The target is nitrilotriacetate monooxygenase component B from Actinomycetes.

Target sequence: MSRALAPPSPGALRACMSRFTTGVTVVTYAGEDGPRGATMNSFTSVSADPALVLVSVARRARCHDQLIDSSFCVNILGAEQEPLARLFAGAQGATEPRWATAARVPRLTNPLAWVECEPWQAYDGGDHTLLVGRVTDLGHRDGDALTYAWSRFGTAAESTDGIEHLI

Starting minibinder sequence: HKLTLDELQALIRSGEYTREELRELARQFLRDNYIEDAADGLSDEDIDEMLDIFERDGVAAHLAFFGVAEP

Backbone model:
Amino acid sequence: MSRALAPPSPGALRACMSRFTTGVTVVTYAGEDGPRGATMNSFTSVSADPALVLVSVARRARCHDQLIDSSFCVNILGAEQEPLARLFAGAQGATEPRWATAARVPRLTNPLAWVECEPWQAYDGGDHTLLVGRVTDLGHRDGDALTYAWSRFGTAAESTDGIEHLI
Amino acid sequence: HKLTLDELQALIRSGEYTREELRELARQFLRDNYIEDAADGLSDEDIDEMLDIFERDGVAAHLAFFGVAEP
Repeated sequence: MSRALAPPSPGALRACMSRFTTGVTVVTYAGEDGPRGATMNSFTSVSADPALVLVSVARRARCHDQLIDSSFCVNILGAEQEPLARLFAGAQGATEPRWATAARVPRLTNPLAWVECEPWQAYDGGDHTLLVGRVTDLGHRDGDALTYAWSRFGTAAESTDGIEHLI
Repeated sequence: HKLTLDELQALIRSGEYTREELRELARQFLRDNYIEDAADGLSDEDIDEMLDIFERDGVAAHLAFFGVAEP
């Protein structure tokens, strides 16, 4: 009896978490050579006062060191913006990004919602950093959300459960 | 030469490689496109799960394993 209690495997955790639907975001920031972004689904709200949000960023991601000390924007994607999620993930043949011209932090032109942040604090999250941002500006529009669950992209209706519009 | 996301997907879909060969390709892809030790700590079972998702959708595979996908 060498192991009475074993920690769950990473694969077991992924299986559980795959059942938790998230939105899909592109996190954007100023790079040395212009605006940059990375597609993420590890976004959550934190606090209303002060207004704080969190992204959990893998330490092994190339964007990690660039983000932890930068102002950034979380661009929450609409259902029609899956090609944009793929563009910022490095897929070829995706749409070309268009950047808001008056934004203080690099921001995409038509996300479902957006929050511009300055760095608040970064916390140790094991193989991730928990990057907390203080919200300095925000906006939104109507539309269906791009979602992620079951290791698949999907869609959530903006105002009703999908069952209601099937009636 | 570094494999892109689309090139690795095409190799997986080709049917020309054994599972063991695909594991080696996936581990090398991670070393080339993330920080050098990104494949460390991933078991063969993890790599097999990643390959199965990646065959369908490489961006989804990145999100499932790292919570992030980037160029």

Nothing here is measured experimentally: the structures and the effects on binding are all computational predictions.

The first candidate, V68A/E70D, ranks lower than the starting design. Both positions lie in the binder's C-terminal tail, where V68 rests on target M40, and E70 lies against target A61 and R62 while hydrogen bonding to the backbone of R62 and C63. Each mutation shortens a side chain, so lost reach is a plausible cause, but the variant cannot be placed reliably and the two effects cannot be separated.

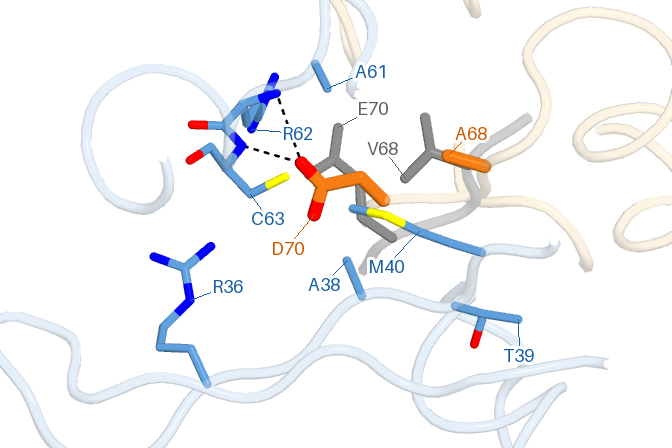
V68A/E70D near target M40, A61, R62 and C63, with old side chains in gray, new ones in orange and target residues in blue. Throughout, dashed lines are the polar contacts of just the one model drawn; a bond that most other predictions lack is treated as absent in the text.

With L63Y/P71L, predicted binding is greatly reduced. Binder L63, in helix 5, sits among target T39, M40, Y148 and F153, and the terminal P71 lies on target F88 and G90. Tyrosine may be too large and polar for the leucine's pocket, and replacing proline may loosen the tail. Without a dependable model of the complex, either could be responsible.

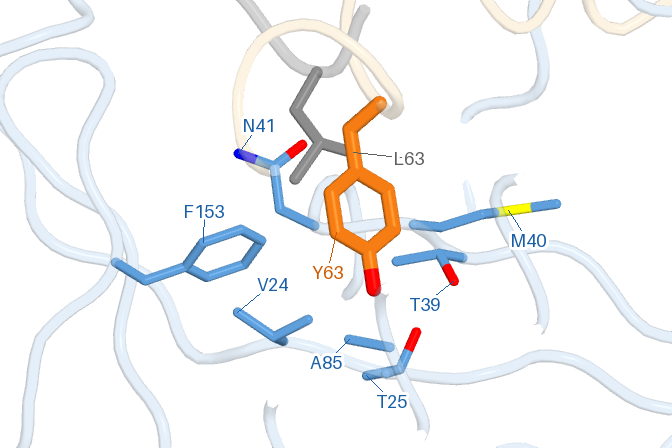
L63Y among target T39, M40 and F153, with the variant superimposed on the earlier design's pose.

G67F scores far below the starting design. This glycine follows helix 5 and makes a main-chain hydrogen bond with the backbone of target N41. The variant's binding mode is uncertain, but a phenyl ring probably finds no room where the two chains approach so closely, or the turn needs backbone angles that suit glycine.

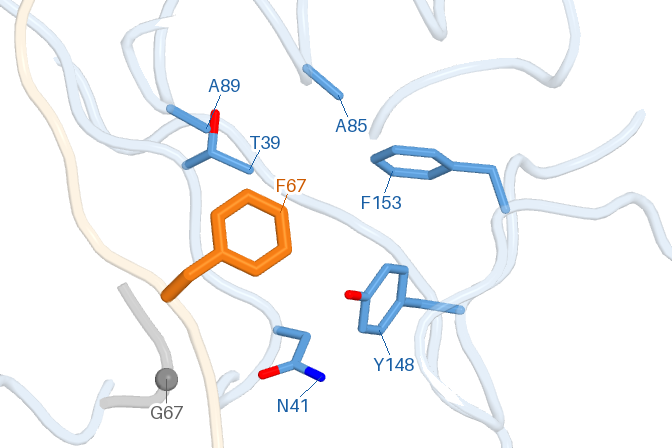
G67F with target T39, N41, Y148 and F153.

D46E/V68Q is computed to be unfavorable. Binder D46, in helix 4, forms a salt bridge with target R14, and glutamate preserves that charge, whereas glutamine at 68 puts a polar amide where valine meets target M40. Both candidates that replace V68 lose ground, which suggests its hydrophobic contact matters, although neither isolates it or yields a trustworthy structure.

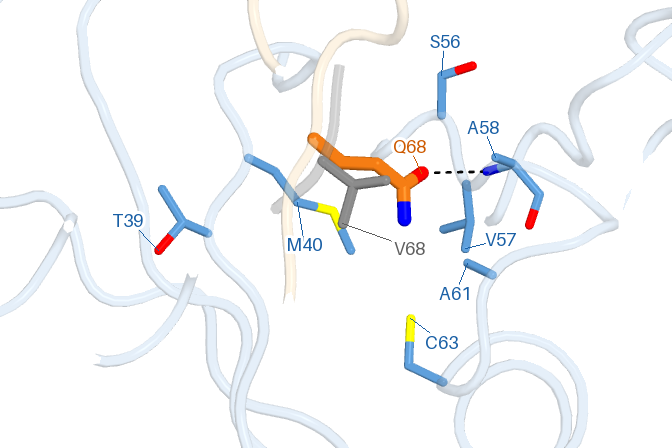
V68Q beside target T39, M40 and A58.

I35K improves predicted binding and becomes the running best. In the loop between binder helices 2 and 3, isoleucine lies against target R60 and shares a backbone hydrogen bond with it. Lysine keeps both interactions and adds a salt bridge to target D65 and a hydrogen bond to the backbone of target R59. Its methylenes apparently stand in for isoleucine while its amine reaches new polar partners. Elsewhere, binder D37 settles against R60 and the G67 backbone bonds to target S42.

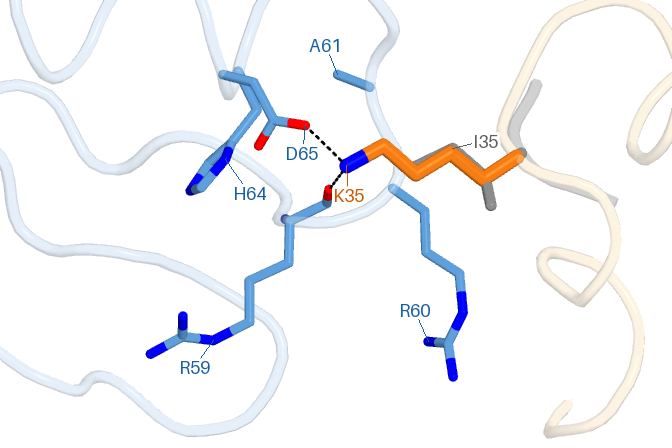
I35K with target R59, R60 and D65.

On this background, A38L leaves predicted binding essentially unchanged and is not kept. Alanine at this helix 3 position already touches target R60, and leucine does the same without finding another partner, so the extra carbons seem to add little.

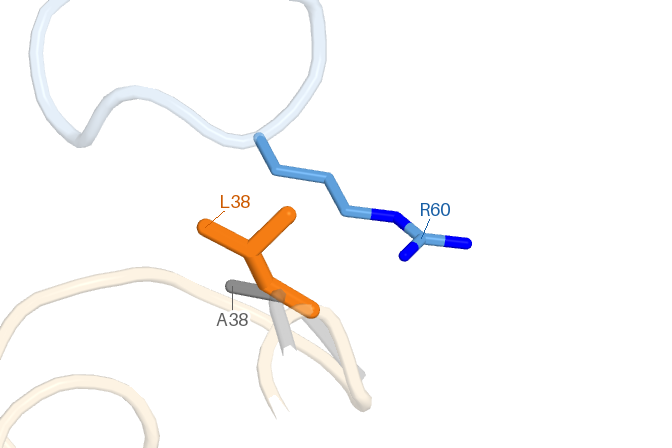
Binder A38L next to target R60.

A64G ranks lower than the running best. The backbone hydrogen bond from this helix 5 residue to target Y148 survives, so the cost may come from glycine's weaker helix propensity. There are also distant shifts: binder D37 loses its packing and salt bridge with target R60, while binder K35 gains contact with target A61 and the backbone of binder A38 bonds to R60.

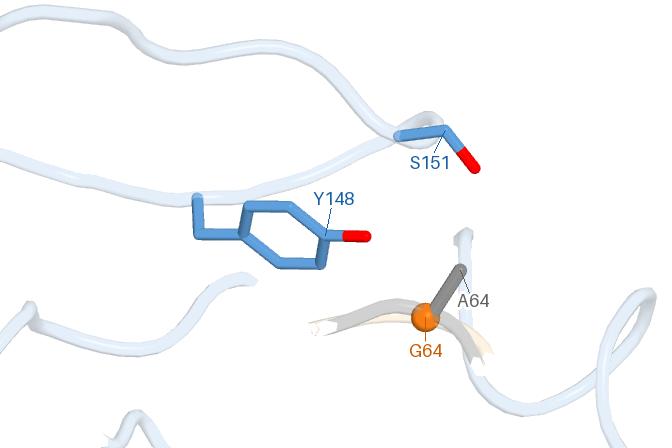
A64G near target Y148 and S151.

E70M is predicted to destabilize the complex. In the running best, the glutamate lies against target A38, A61, R62 and C63 and hydrogen bonds to the backbone of the last two. Methionine holds no stable contact, and the neighboring binder P71 loses its hold on target R62 and F88. The carboxylate, a good acceptor for backbone amides, seems to pin the end of the tail.

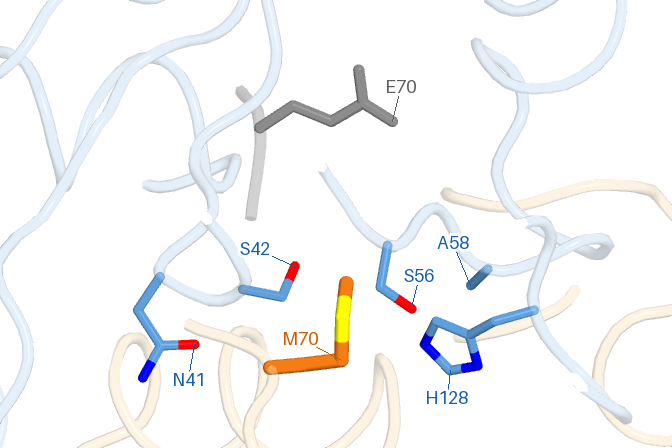
E70M with target N41, S42, A58 and H128, the old binder superimposed on the new pose.

G41V scores above the running best and is carried forward with K35. Glycine at this helix 3 position has no persistent contact with the target, whereas valine reaches target R60, already flanked by binder K35, D37 and A38. An arginine offers nonpolar surface along its stem, and covering more of it probably explains the gain. Replacing glycine may also steady the helix.

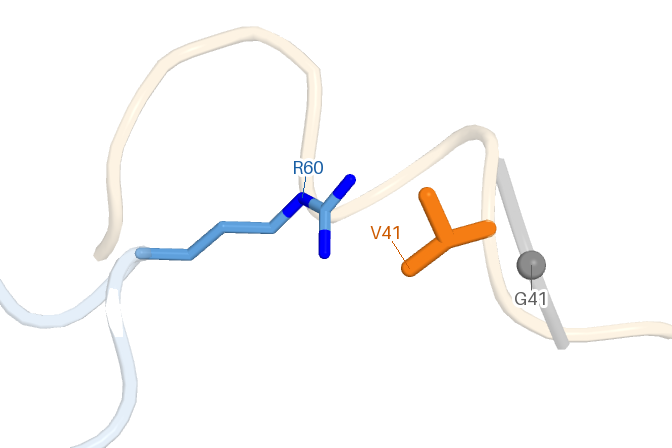
G41V beside target R60.

The next candidate, D37W/P71Q, ranks far lower. It removes the helix 3 aspartate that lies against target R60 and pairs with its charge, along with the proline that rests on target F88 and bonds through its backbone to target R62. No reliable bound structure emerges. Both candidates that replace P71 fare very poorly, but each has a second mutation that could account for that.

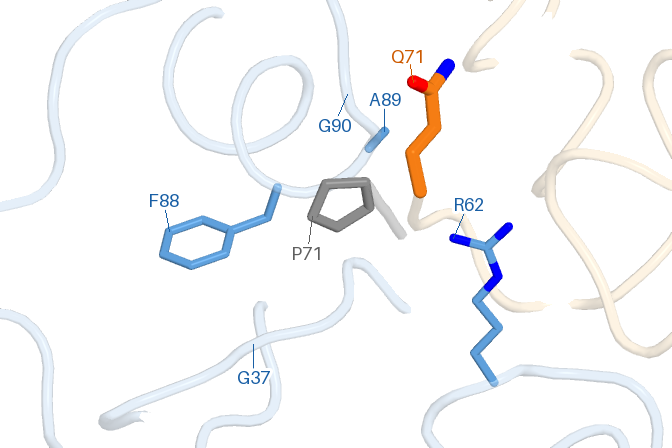
P71Q near target R62, F88 and G90.

N33Q/H62Q is computed to be favorable, and both mutations join the running best. N33, in binder helix 2, makes a backbone hydrogen bond to target R62, which Q33 only grazes. Binder H62, in helix 5, has no lasting target contact, and Q62 just brushes target A89. Binder Y34 and E70 also lose contact with target A61. These contacts do not explain the improvement, and neither mutation can be credited alone.

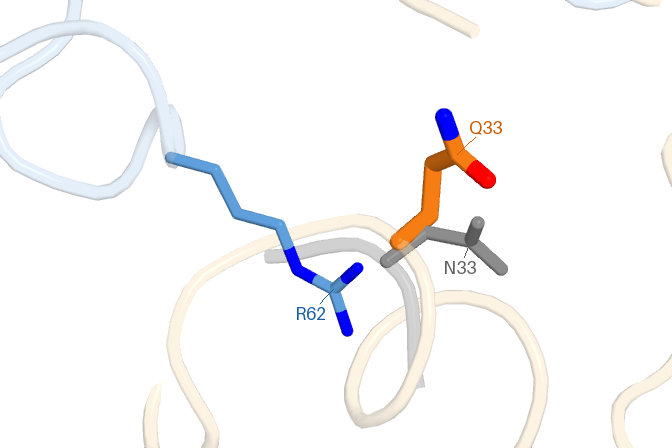
N33Q next to target R62.

Predicted binding is sharply reduced by D6L/Y34I. In binder helix 1, position 6 trades a hydrogen bond to the backbone of target Q92 for contact with target A91, while isoleucine at loop position 34 still meets target R60, as tyrosine does. The tail also shifts, with E70 exchanging target A38 for A61 and P71 reaching target G90. Such modest changes hardly account for the size of the drop, though the aromatic ring may support the loop in a way isoleucine cannot.

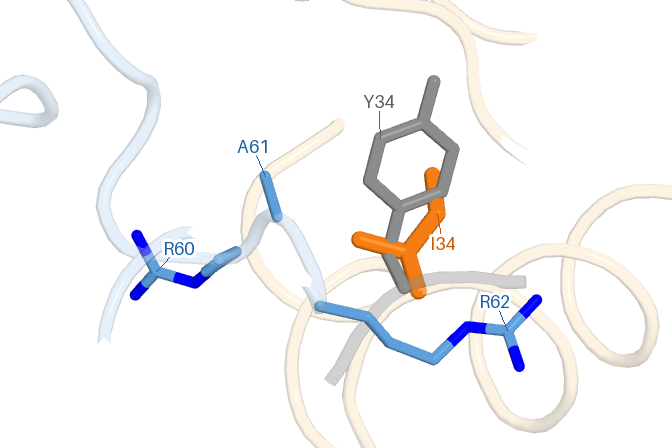
Y34I with target R60, A61 and R62.

V59W is predicted to destabilize the complex strongly. Valine, in binder helix 5, fits among target R86, A89 and F153. Tryptophan keeps R86 but gives up the other two for target A91, suggesting that the indole is too large for the recess. New contacts from binder T4, Y34 and Q62, to target Q92, A61 and A89 respectively, evidently do not compensate.

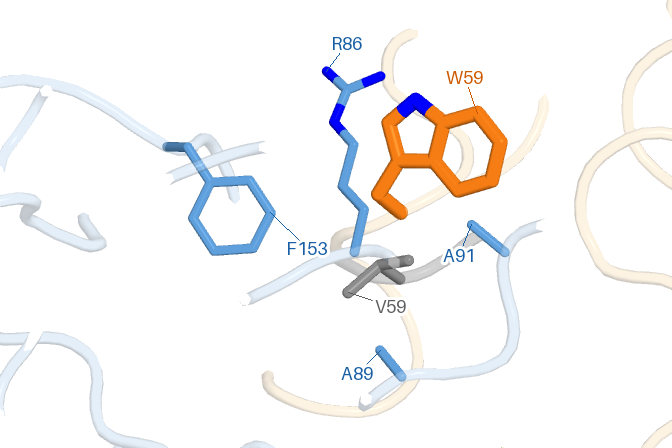
V59W among target R86, A89, A91 and F153.

F65E scores below the running best. The helix 5 phenylalanine lies against target R14, and glutamate replaces that packing with a salt bridge, while binder L63 loses contact with target M40. Since R14 already pairs with binder D46 and E49, a third carboxylate may be worth less than an aromatic face against the arginine.

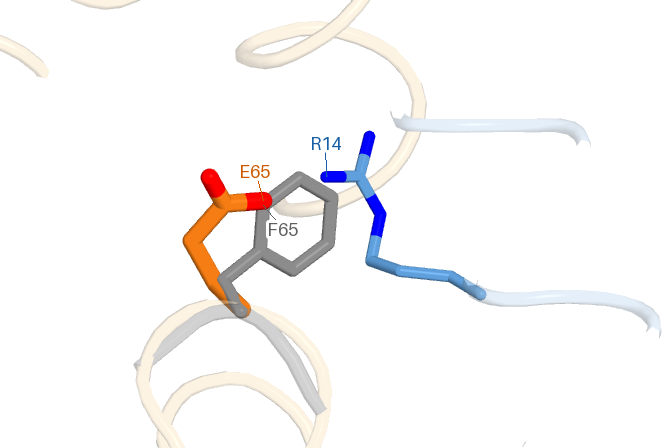
F65E beside target R14.

At the same position, F65Q ranks far lower than the running best. Glutamine makes only glancing contact with target R14, although the backbone of binder R31 gains a hydrogen bond to target R62. Together, the two substitutions suggest that the ring serves best, a negative charge recovers part of its contribution, and a neutral amide offers neither advantage.

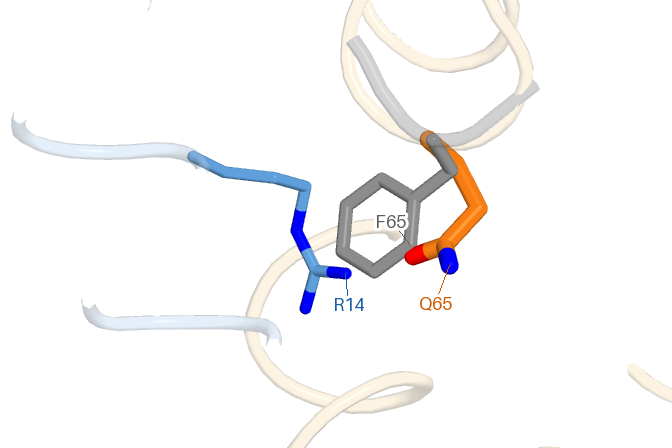
F65Q beside target R14.

Y34L/E49N is computed to be highly unfavorable. It takes away both the tyrosine ring on target R60 and the salt bridge from binder helix 4 to target R14, and the variant's placement is uncertain. As with Y34I, an aliphatic residue at 34 accompanies a large loss, but again a second mutation clouds the attribution.

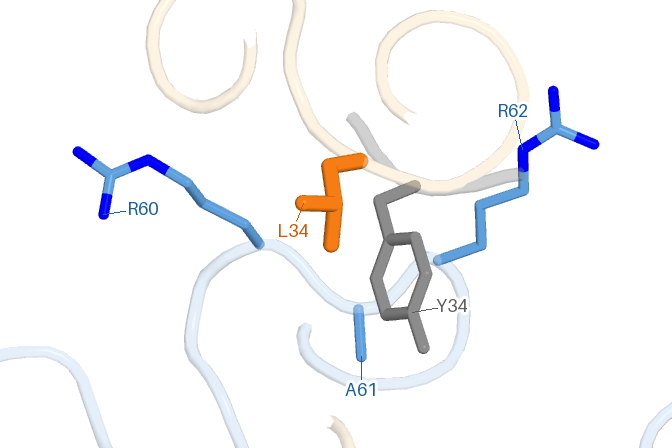
Y34L near target R60, A61 and R62, with the variant overlaid on the earlier design's pose.

D6A ranks about level with the running best and is not adopted. Alanine gives up the hydrogen bond to the backbone of target Q92 and makes no steady contact, while binder K35 picks up contact with target R59. That hydrogen bond therefore looks dispensable, which points to Y34I or the added bulk of leucine as the problem in D6L/Y34I.

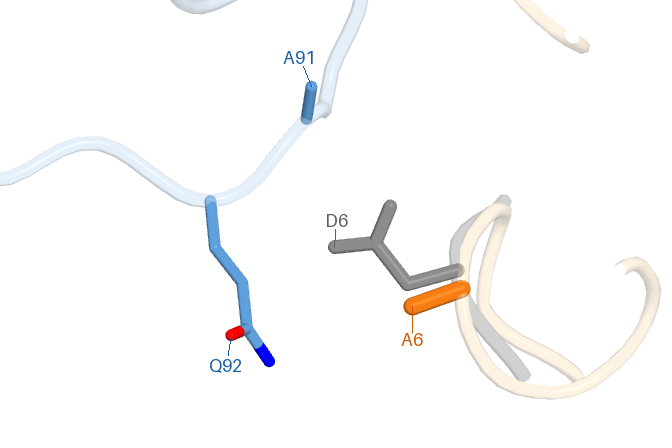
D6A near target A91 and Q92.

With D6P/E70P, predicted binding is reduced. Binder P6 rests against target Q92 instead of hydrogen bonding to it. P70 loses the bonds to the backbone of target R62 and C63 and only skims target A38, F88, A89 and G90. Binder R31, Y34 and G67 gain contacts with target R62, A61 and S42, respectively. Given D6A and E70M, loss of the glutamate is the likelier cause, although proline could also disturb helix 1.

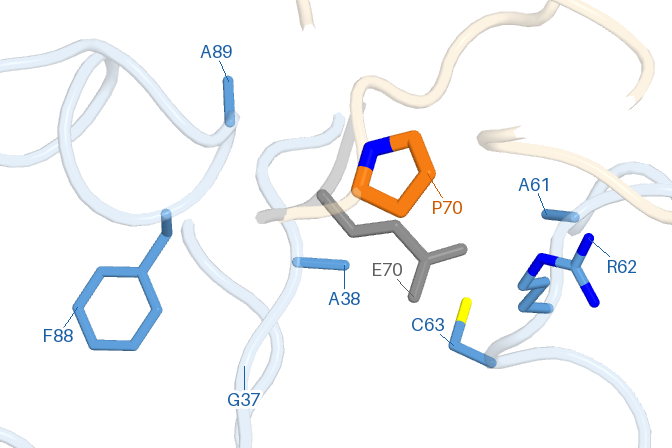
E70P among target A38, R62, C63, F88 and A89.

The best design overall carries N33Q/I35K/G41V/H62Q. It ranks far higher than the starting design, and its interface is predicted with confidence.

Final sequence: HKLTLDELQALIRSGEYTREELRELARQFLRDQYKEDAADVLSDEDIDEMLDIFERDGVAAQLAFFGVAEP

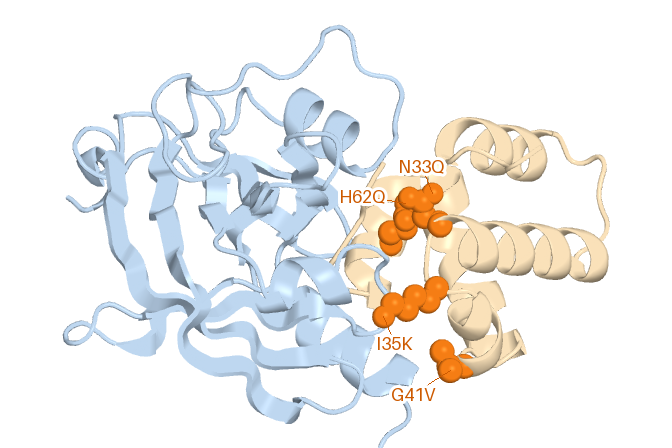
The whole final complex, with the target in pale blue, the binder in pale orange and side chains that differ from the start as orange spheres.

The predictions favor a binder that fits helix 5 and its tail closely to this target. That means moderately sized hydrophobic side chains: V59 against target R86, A89 and F153, L63 among target T39, M40, Y148 and F153, and probably V68 on M40. Alanine is preferred to glycine at binder position 64, and glycine to a bulky ring at 67, where the tail begins pairing with the backbone of target N41 and T39. Glutamate at 70 is favored for anchoring to the backbone of target R62 and C63, and P71 is best left on target F88, though it is never tested alone.

Around the target's arginines, the predictions favor nonpolar packing combined with complementary charge. Target R60 is best served by binder Y34, an acidic D37 and valine at 41, with lysine at 35 lying alongside and reaching target D65. Target R14 is best served by an aromatic F65 together with the acidic D46 and E49. Of these, only positions 35, 41 and 65 have support from single mutations. The glutamines at binder 33 and 62 are favored as a pair for reasons that remain unclear, while alanine at 6 and leucine at 38 are simply tolerated. The changes to avoid, as modelled, are large aromatics in the snug sites, polar replacements for F65, and removal of the E70 carboxylate.